# Nanobody variants against a bacterial YdhG-like domain-containing protein

Target, a YdhG-like domain-containing protein: MTNIETFAAVFDRLKQIAQRYADKLIVSKDSPGNYYLDTNYIRDNERALFFGAVQVKKYYVSYHLMPLYVFPELKETISPQLKKRMQGKACFNFRSVNEELFKELAELSDRGLAKYQEAGYI

Starting nanobody, numbered sequentially along the chain: QVQLQESGGGLVQPGGSLRLSCAASGSLSKYYAAGWYRQPPGKQREWVATITSDGRTNYADSVKGRFAISRDNAKNTVYLQMNDLKPEDTAVYYCNARDGGDESWGQGTQVTVSS

Predicted structure:
Amino acid sequence: MTNIETFAAVFDRLKQIAQRYADKLIVSKDSPGNYYLDTNYIRDNERALFFGAVQVKKYYVSYHLMPLYVFPELKETISPQLKKRMQGKACFNFRSVNEELFKELAELSDRGLAKYQEAGYI
Amino acid sequence: QVQLQESGGGLVQPGGSLRLSCAASGSLSKYYAAGWYRQPPGKQREWVATITSDGRTNYADSVKGRFAISRDNAKNTVYLQMNDLKPEDTAVYYCNARDGGDESWGQGTQVTVSS
């Protein structure tokens, strides 16, 4: 597989995770290599509260999960192996499909959605 | 960055109807999601409805069955048909367009539902 074909496969698998939440959120971008989910909650700065995104970048595919930034306690459950893929406070970078880490990421995303719901953002 | 202009607000009796329009000064199709929000007096801005470029619609529970969002790609315009209006629908209504982190808002149009 070329890097383009590999990143397309990574993107498709990560998008399948994010799509699980689309019926409770606003899909604000859905194009090749880009998938964005916002809430309908408007913050004090008059911007919609972001939930997450999947983006193809030059050197990796990123999975963004904003609940990790808003509720830092969620990070306490992240395995050392998934933590190695973190960049910053709320995103994970992948160069290849990793089904074990993607399963963990899906479970983490479920907890993120639940925290947003409990807080009244959804 | 698209500029958005709302129109169609006004004073209406309970049970009445209004149709809001949101005209874009550029290609609205470049923005995946368009929608309507409202700000009731003394409250935070709240979501009303969203339409995606592929035609999917979603509504807040408080307006389901009464409001309908639509999009006219040829006219670069988003509409909100508001039926069976109630006093609690009184608000400034804002048009919004989003494409990931790129976000644009209109200036708002007042809707007042009062006898």
């Amino acid at each position: 597989m070329t890097n383009i074909e590999t990143f397309a496969a990574v993107f498709d698998r990560l998008k399948q995770i994010a799509q699980r939440y689309a019926d409770k959120l606003i899909v604000s971008k859905d194009s090749p290599g880009n998938y964005y989910l916002d809430t309908n909650y408007i913050r004090d700065n008059e911007r919609a509260l972001f939930f997450g995104a999947v983006q193809v970048k030059k050197y990796y595919v990123s999975y963004h999960l904003m609940p990790l930034y808003v509720f830092p306690e969620l990070k306490e459950t992240i395995s050392p192996q998934l933590k190695k893929r973190m960049q910053g406070k709320a995103c994970f970078n992948f160069r290849s499909v990793n089904e074990e880490l993607f399963k963990e990421l899906a479970e983490l995303s479920d907890r993120g959605l639940a925290k947003y719901q409990e807080a009244g953002y959804i | 960055q698209v500029q958005l202009q709302e129109s169609g607000g006004g004073l209406v009796q309970p049970g009445g109807s209004l149709r809001l329009s949101c005209a874009a000064s550029g290609s609205l199709s470049k923005y995946y999601a368009a929608g309507w929000y409202r700000q009731p007096p003394g409250k935070q801005r709240e979501w009303v409805a969203t339409i995606t470029s592929d035609g999917r619609t979603n509504y807040a529970d408080s307006v389901k069955g009464r409001f309908a969002i639509s999009r006219d790609n040829a006219k670069n315009t988003v509409y909100l048909q508001m039926n069976d209006l109630k006093p609690e629908d009184t608000a400034v209504y804002y048009c919004n367009a989003r494409d990931g982190g790129d976000e644009s808002w209109g200036q708002g149009t007042q809707v007042t539902v009062s006898s």

Every structure and binding outcome here comes from computation, not experiment.

## R98N+D99Y+G100S

Once R98N+D99Y+G100S is introduced, the predicted interaction with the target weakens. In the starting CDR3, Arg98 forms a salt bridge with target Asp38 and rests against Ile26 and Ala48. Binder Asp99 pairs with target Lys29, and Gly100 makes a main-chain hydrogen bond to target Ser28. The variant has no reliable placement. Losing both charges is a plausible cause, but the mutations cannot be judged separately.

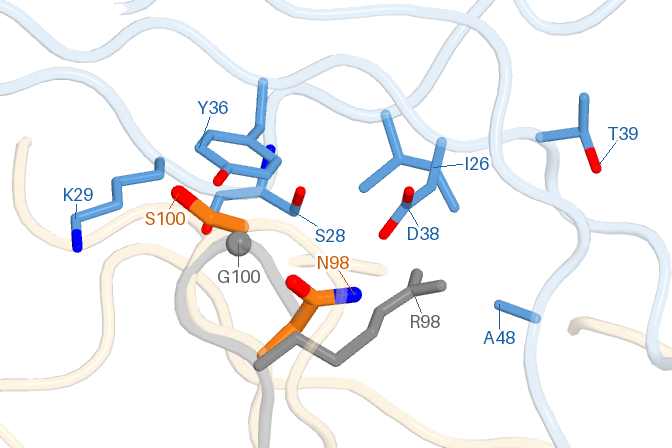
R98N and G100S overlaid on the earlier pose near target Ser28 and Asp38, with old side chains gray, new ones orange and target residues blue. Dashes in these pictures mark polar contacts in a single prediction; only those that persist from model to model count as bonds in the text.

## N58R

What N58R produces is tighter predicted binding. Asn58, in CDR2, has no consistent partner. Arginine hydrogen-bonds to the backbone of target Asp23 and Leu25 and lies against Asp23 and Lys24, where a helix gives way to a loop. Its length and hydrogen-bond donors probably let it reach carbonyls that asparagine cannot. This variant becomes the working design.

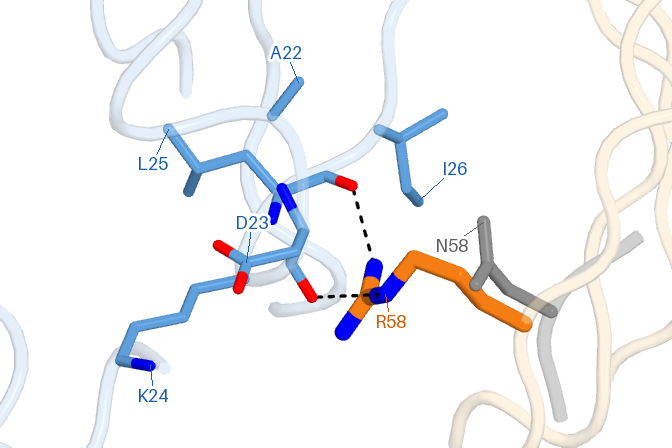
N58R beside target Asp23, Lys24 and Leu25.

## R98F

With R98F, the nanobody becomes a much weaker binder in the prediction. In the working design, Arg98 lies against target Ser28 and keeps its salt bridge to Asp38. Phenylalanine offers bulk but neither charge nor hydrogen bonds to that carboxylate, which may be why the variant finds no dependable pose.

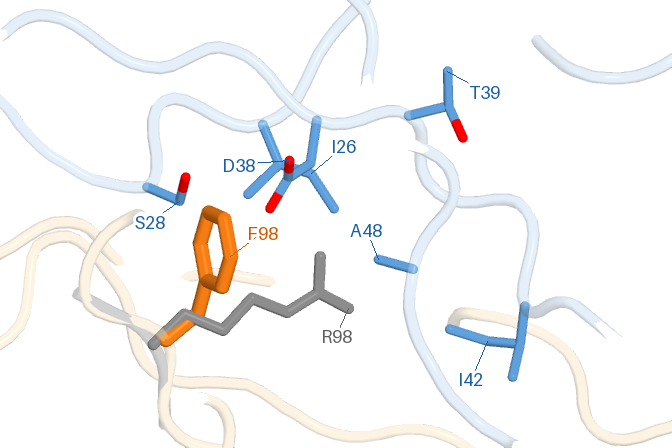
R98F superimposed on the earlier pose, near target Ile26, Ser28 and Asp38.

## R98H

The binder with R98H is a far weaker predicted hit than the working design, and its position on the target is uncertain. Histidine can donate hydrogen bonds, but it is shorter than arginine and mostly uncharged at neutral pH. Polarity alone seems insufficient opposite target Asp38.

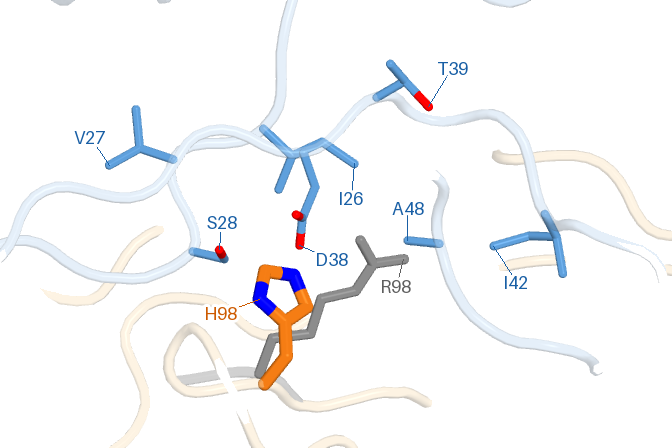
R98H overlaid on the earlier pose, with target Ser28, Asp38 and Ala48.

## T50S

In the T50S variant, modelled recognition of the target is much poorer. Thr50, in CDR2, only grazes target Ile26, yet removing its methyl group leaves the complex without a settled arrangement. So light a contact does not explain so large a loss. The branched side chain may help shape the binder's own surface.

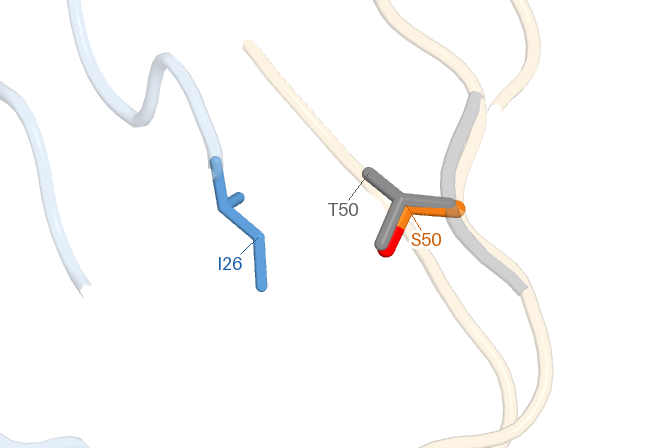
T50S placed on the earlier pose beside target Ile26.

## R98Y

Once R98Y is introduced, the computed interaction weakens sharply, and no trustworthy pose emerges. Tyrosine is long and carries a hydroxyl that could in principle bond to target Asp38, but it is rigid and neutral. As with phenylalanine and histidine, the missing salt bridge is the likely cost.

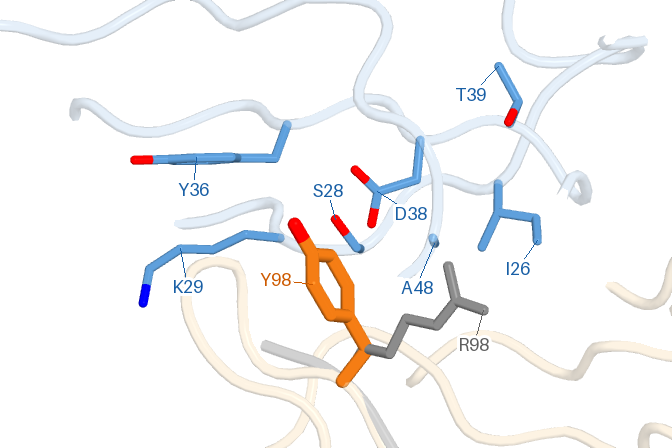
R98Y superimposed on the earlier pose among target Ser28, Tyr36 and Asp38.

## T50L+D99S+E103F

T50L+D99S+E103F produces much weaker predicted binding. It enlarges the CDR2 side chain next to target Ile26 and removes the CDR3 salt bridges from Asp99 to target Lys29 and from Glu103 to target Arg47. The variant cannot be placed with confidence. Crowding, lost charge pairing or both could be responsible.

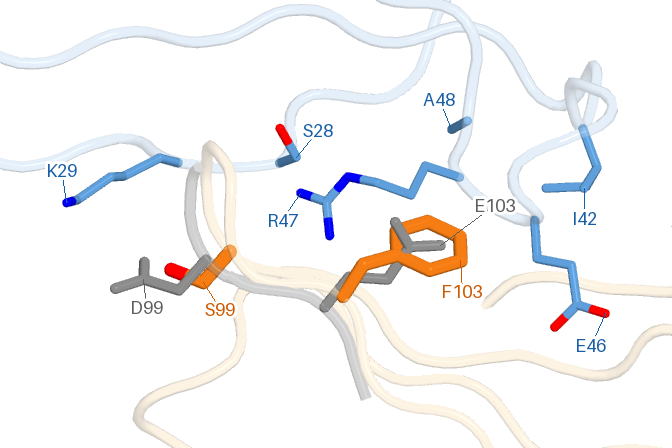
E103F and D99S with target Lys29, Arg47 and neighboring residues.

## Y32L+R58N+E103Q

With Y32L+R58N+E103Q, the nanobody is expected to be a weaker binder. Tyr32, in CDR1, spreads along the target strand from Val27 through Asp30, a surface that leucine is less able to cover. The other mutations undo the helpful arginine at binder position 58 and neutralize the partner of target Arg47. The binding mode is unresolved, and the reversion alone might account for the decline.

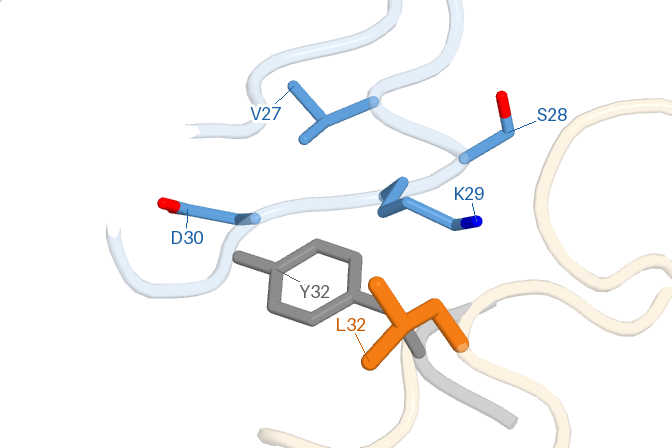
Y32L beside target Val27, Ser28, Lys29 and Asp30.

## Y32T+G100I+E103W

The binder with Y32T+G100I+E103W is a weaker predicted hit than the working design. It does keep a defined pose. Thr32 touches target Ser28 and hydrogen-bonds to its backbone, covering much less of the strand than tyrosine. Ile100 contacts target Ser28, Lys29 and Tyr36 but lacks the main-chain bond that glycine makes. Trp103 lies against target Ile42, Arg47 and Ala48, at the cost of the salt bridge.

The rest of the interface shifts too. Binder Tyr37 and Thr50 gain hydrogen bonds to target Asn40, while Asp99 loses its packing against target Lys29. Binder Arg58 trades the backbone of target Asp23 and Leu25 for that of Lys24. The added hydrophobic contact apparently does not repay what is displaced.

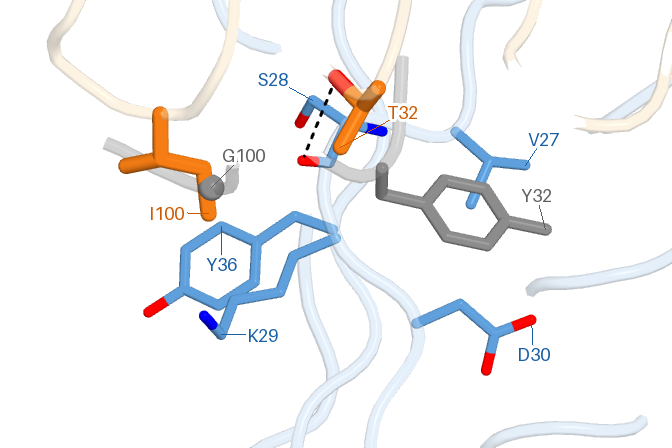
Y32T and G100I with target Val27 through Asp30 and Tyr36.

## Y32R+T52V+G100K

In the Y32R+T52V+G100K variant, predicted recognition is far poorer, with no clear docking position. Tyr32 loses its ring, Gly100 acquires a long side chain where its backbone meets target Ser28, and CDR2 Thr52, which only brushes target Val27, loses its hydroxyl. The new positive charges near target Lys29 may be unfavorable, though no mutation is isolated.

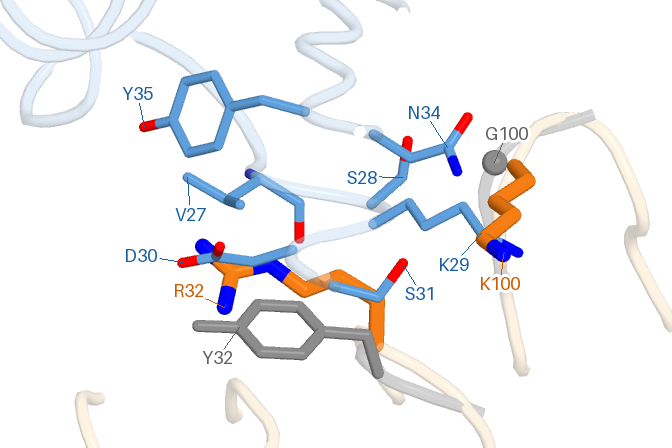
Y32R and G100K overlaid on the earlier pose beside target Val27 through Ser31.

## Y32V

Once Y32V is introduced, the modelled interaction weakens greatly and the pose becomes unreliable. This variant tests binder position 32 alone. Valine is hydrophobic but too short to span target Val27 through Asp30, suggesting that the broad face of tyrosine matters. The earlier variants with leucine, threonine and arginine here are consistent with that reading.

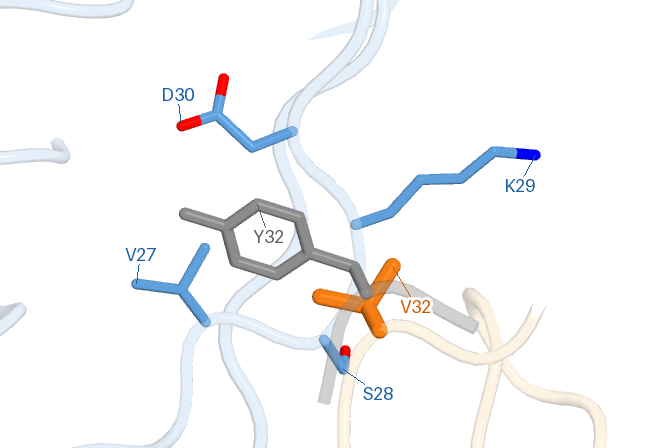
Y32V next to target Val27, Ser28, Lys29 and Asp30.

## R98D

What R98D produces is far weaker computed binding. The mutation replaces the positive partner of target Asp38 with a short, negative side chain, and no credible complex forms in the model. Repulsion may contribute, but neutral replacements also fare badly, so loss of the arginine is the simpler explanation.

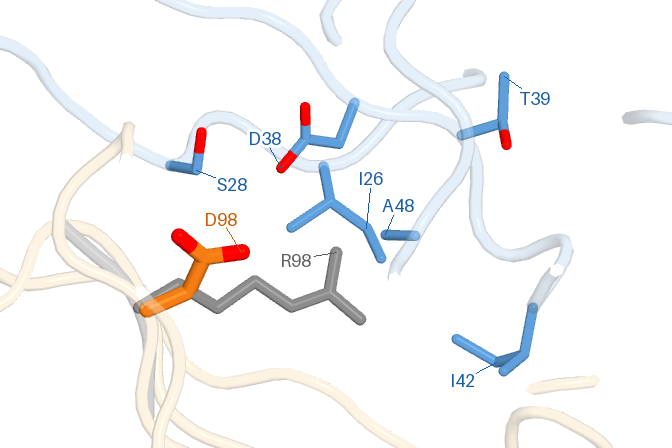
R98D set on the earlier pose near target Ser28, Asp38 and Thr39.

## D99E

With D99E, the nanobody becomes a much tighter binder in the prediction. Asp99 both lies against target Lys29 and forms a salt bridge with it. Glu99 keeps the packing and the negative charge, but the salt bridge is no longer seen. These contacts do not explain the gain, although the extra methylene may let CDR3 settle more comfortably. D99E joins N58R in the working design.

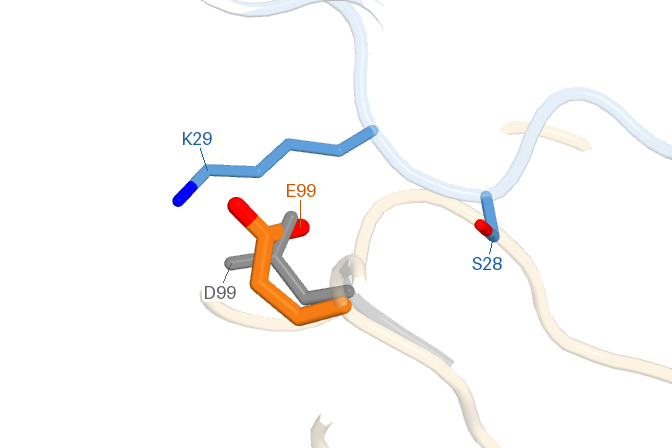
D99E beside target Ser28 and Lys29.

## A33N+G101E+E103S

The binder with A33N+G101E+E103S is a stronger predicted hit than the working design. In CDR1, Ala33 only skims target Ile26, Val27 and Ser28, whereas Asn33 rests on Val27 and hydrogen-bonds to its backbone. An amide is well suited to the free polar groups of a strand.

In CDR3, Gly101 by now only brushes target Tyr36. Glu101 makes a hydrogen bond through its own backbone to target Arg47, as glycine does in the starting design. Ser103 gives up the bond from Glu103 to the backbone of target Ala48 and just reaches Arg47. Binder Trp47 and Thr50 also close onto target Ile26. The gain belongs to the set as a whole, and all three mutations are carried forward.

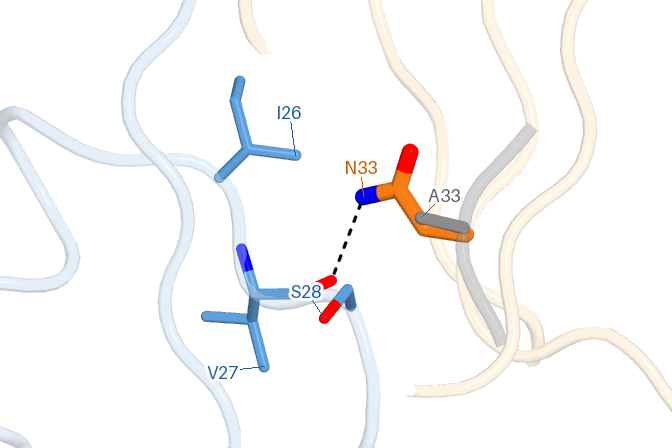
A33N with target Ile26, Val27 and Ser28.

## Y32E+N33V+R98Q

In the Y32E+N33V+R98Q variant, modelled recognition is much poorer, and the binder has no well-defined placement. Glu32 puts an acid in place of the ring near target Asp30, Val33 has no side-chain group to bond to target Val27, and Gln98 cannot form a salt bridge with target Asp38. Positions 32 and 98 are each sensitive on their own, so this says little about position 33.

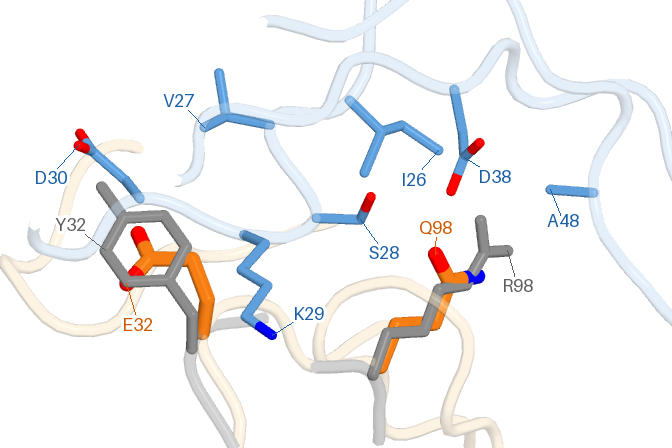
Y32E and R98Q near target Val27 through Asp30 and Asp38.

## D54E

Once D54E is introduced, the predicted interaction persists essentially unaltered. Asp54, in CDR2, makes no lasting contact with the target. The longer glutamate approaches target Asp30, a like charge, with no evident penalty, perhaps because it can move freely at the rim of the interface. The working design keeps Asp54.

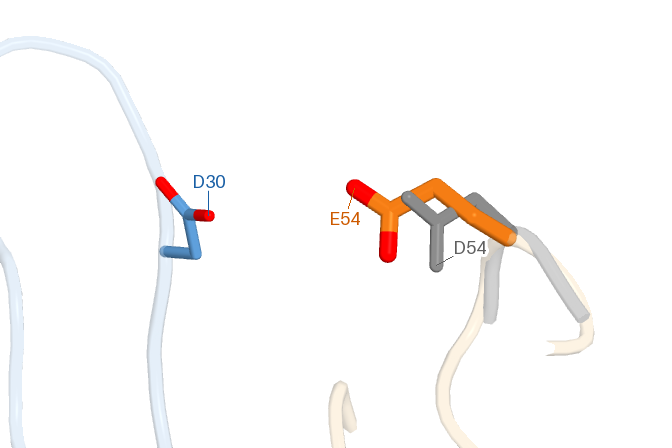
D54E near target Asp30.

## The resulting design

The best design overall carries A33N+N58R+D99E+G101E+E103S. It has a confidently modelled interface and is predicted to bind far better than the start.

Final sequence: QVQLQESGGGLVQPGGSLRLSCAASGSLSKYYNAGWYRQPPGKQREWVATITSDGRTRYADSVKGRFAISRDNAKNTVYLQMNDLKPEDTAVYYCNAREGEDSSWGQGTQVTVSS

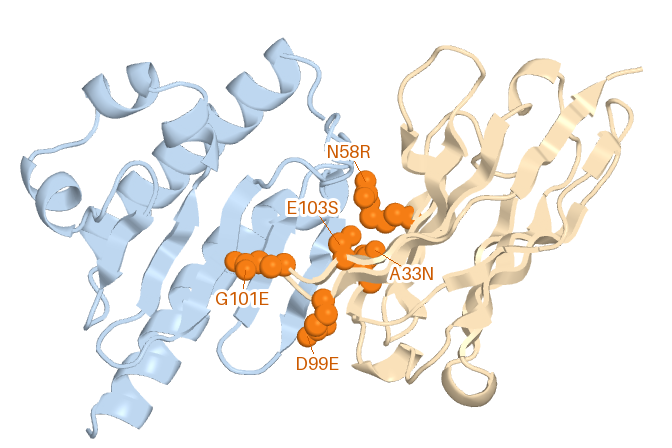
The final complex, with the target pale blue, the binder pale orange and side chains that differ from the start as orange spheres.

## What the predictions favor

The predictions favor a binder that follows the target from Asp23 along the Ile26 to Asp30 strand while holding Asp38 and the loop from Asn40 to Arg47. The best-supported requirements are arginine at binder position 98, opposite target Asp38, and a broad tyrosine at 32, along the strand. Binder position 58 favors arginine, which reaches the backbone of target Asp23 and Leu25. Position 99 prefers glutamate to aspartate beside target Lys29, and position 50 prefers threonine to serine at target Ile26.

Asn33, Glu101 and Ser103 are favored as a group. Binder Gly100 is worth keeping for its main-chain bond to target Ser28, though it is never tested alone. The framework contacts are also untested: Tyr37 and Trp105 on target Ile42, Trp47 on target Ile26 and Asn40, and the salt bridge from Arg45 to target Glu46.

The changes to avoid are neutral or acidic residues at binder position 98, a small side chain at 32, and trimming Thr50 because its contact looks minor. Trading polar contacts for hydrophobic bulk in CDR3 brings no predicted benefit in the combinations tried.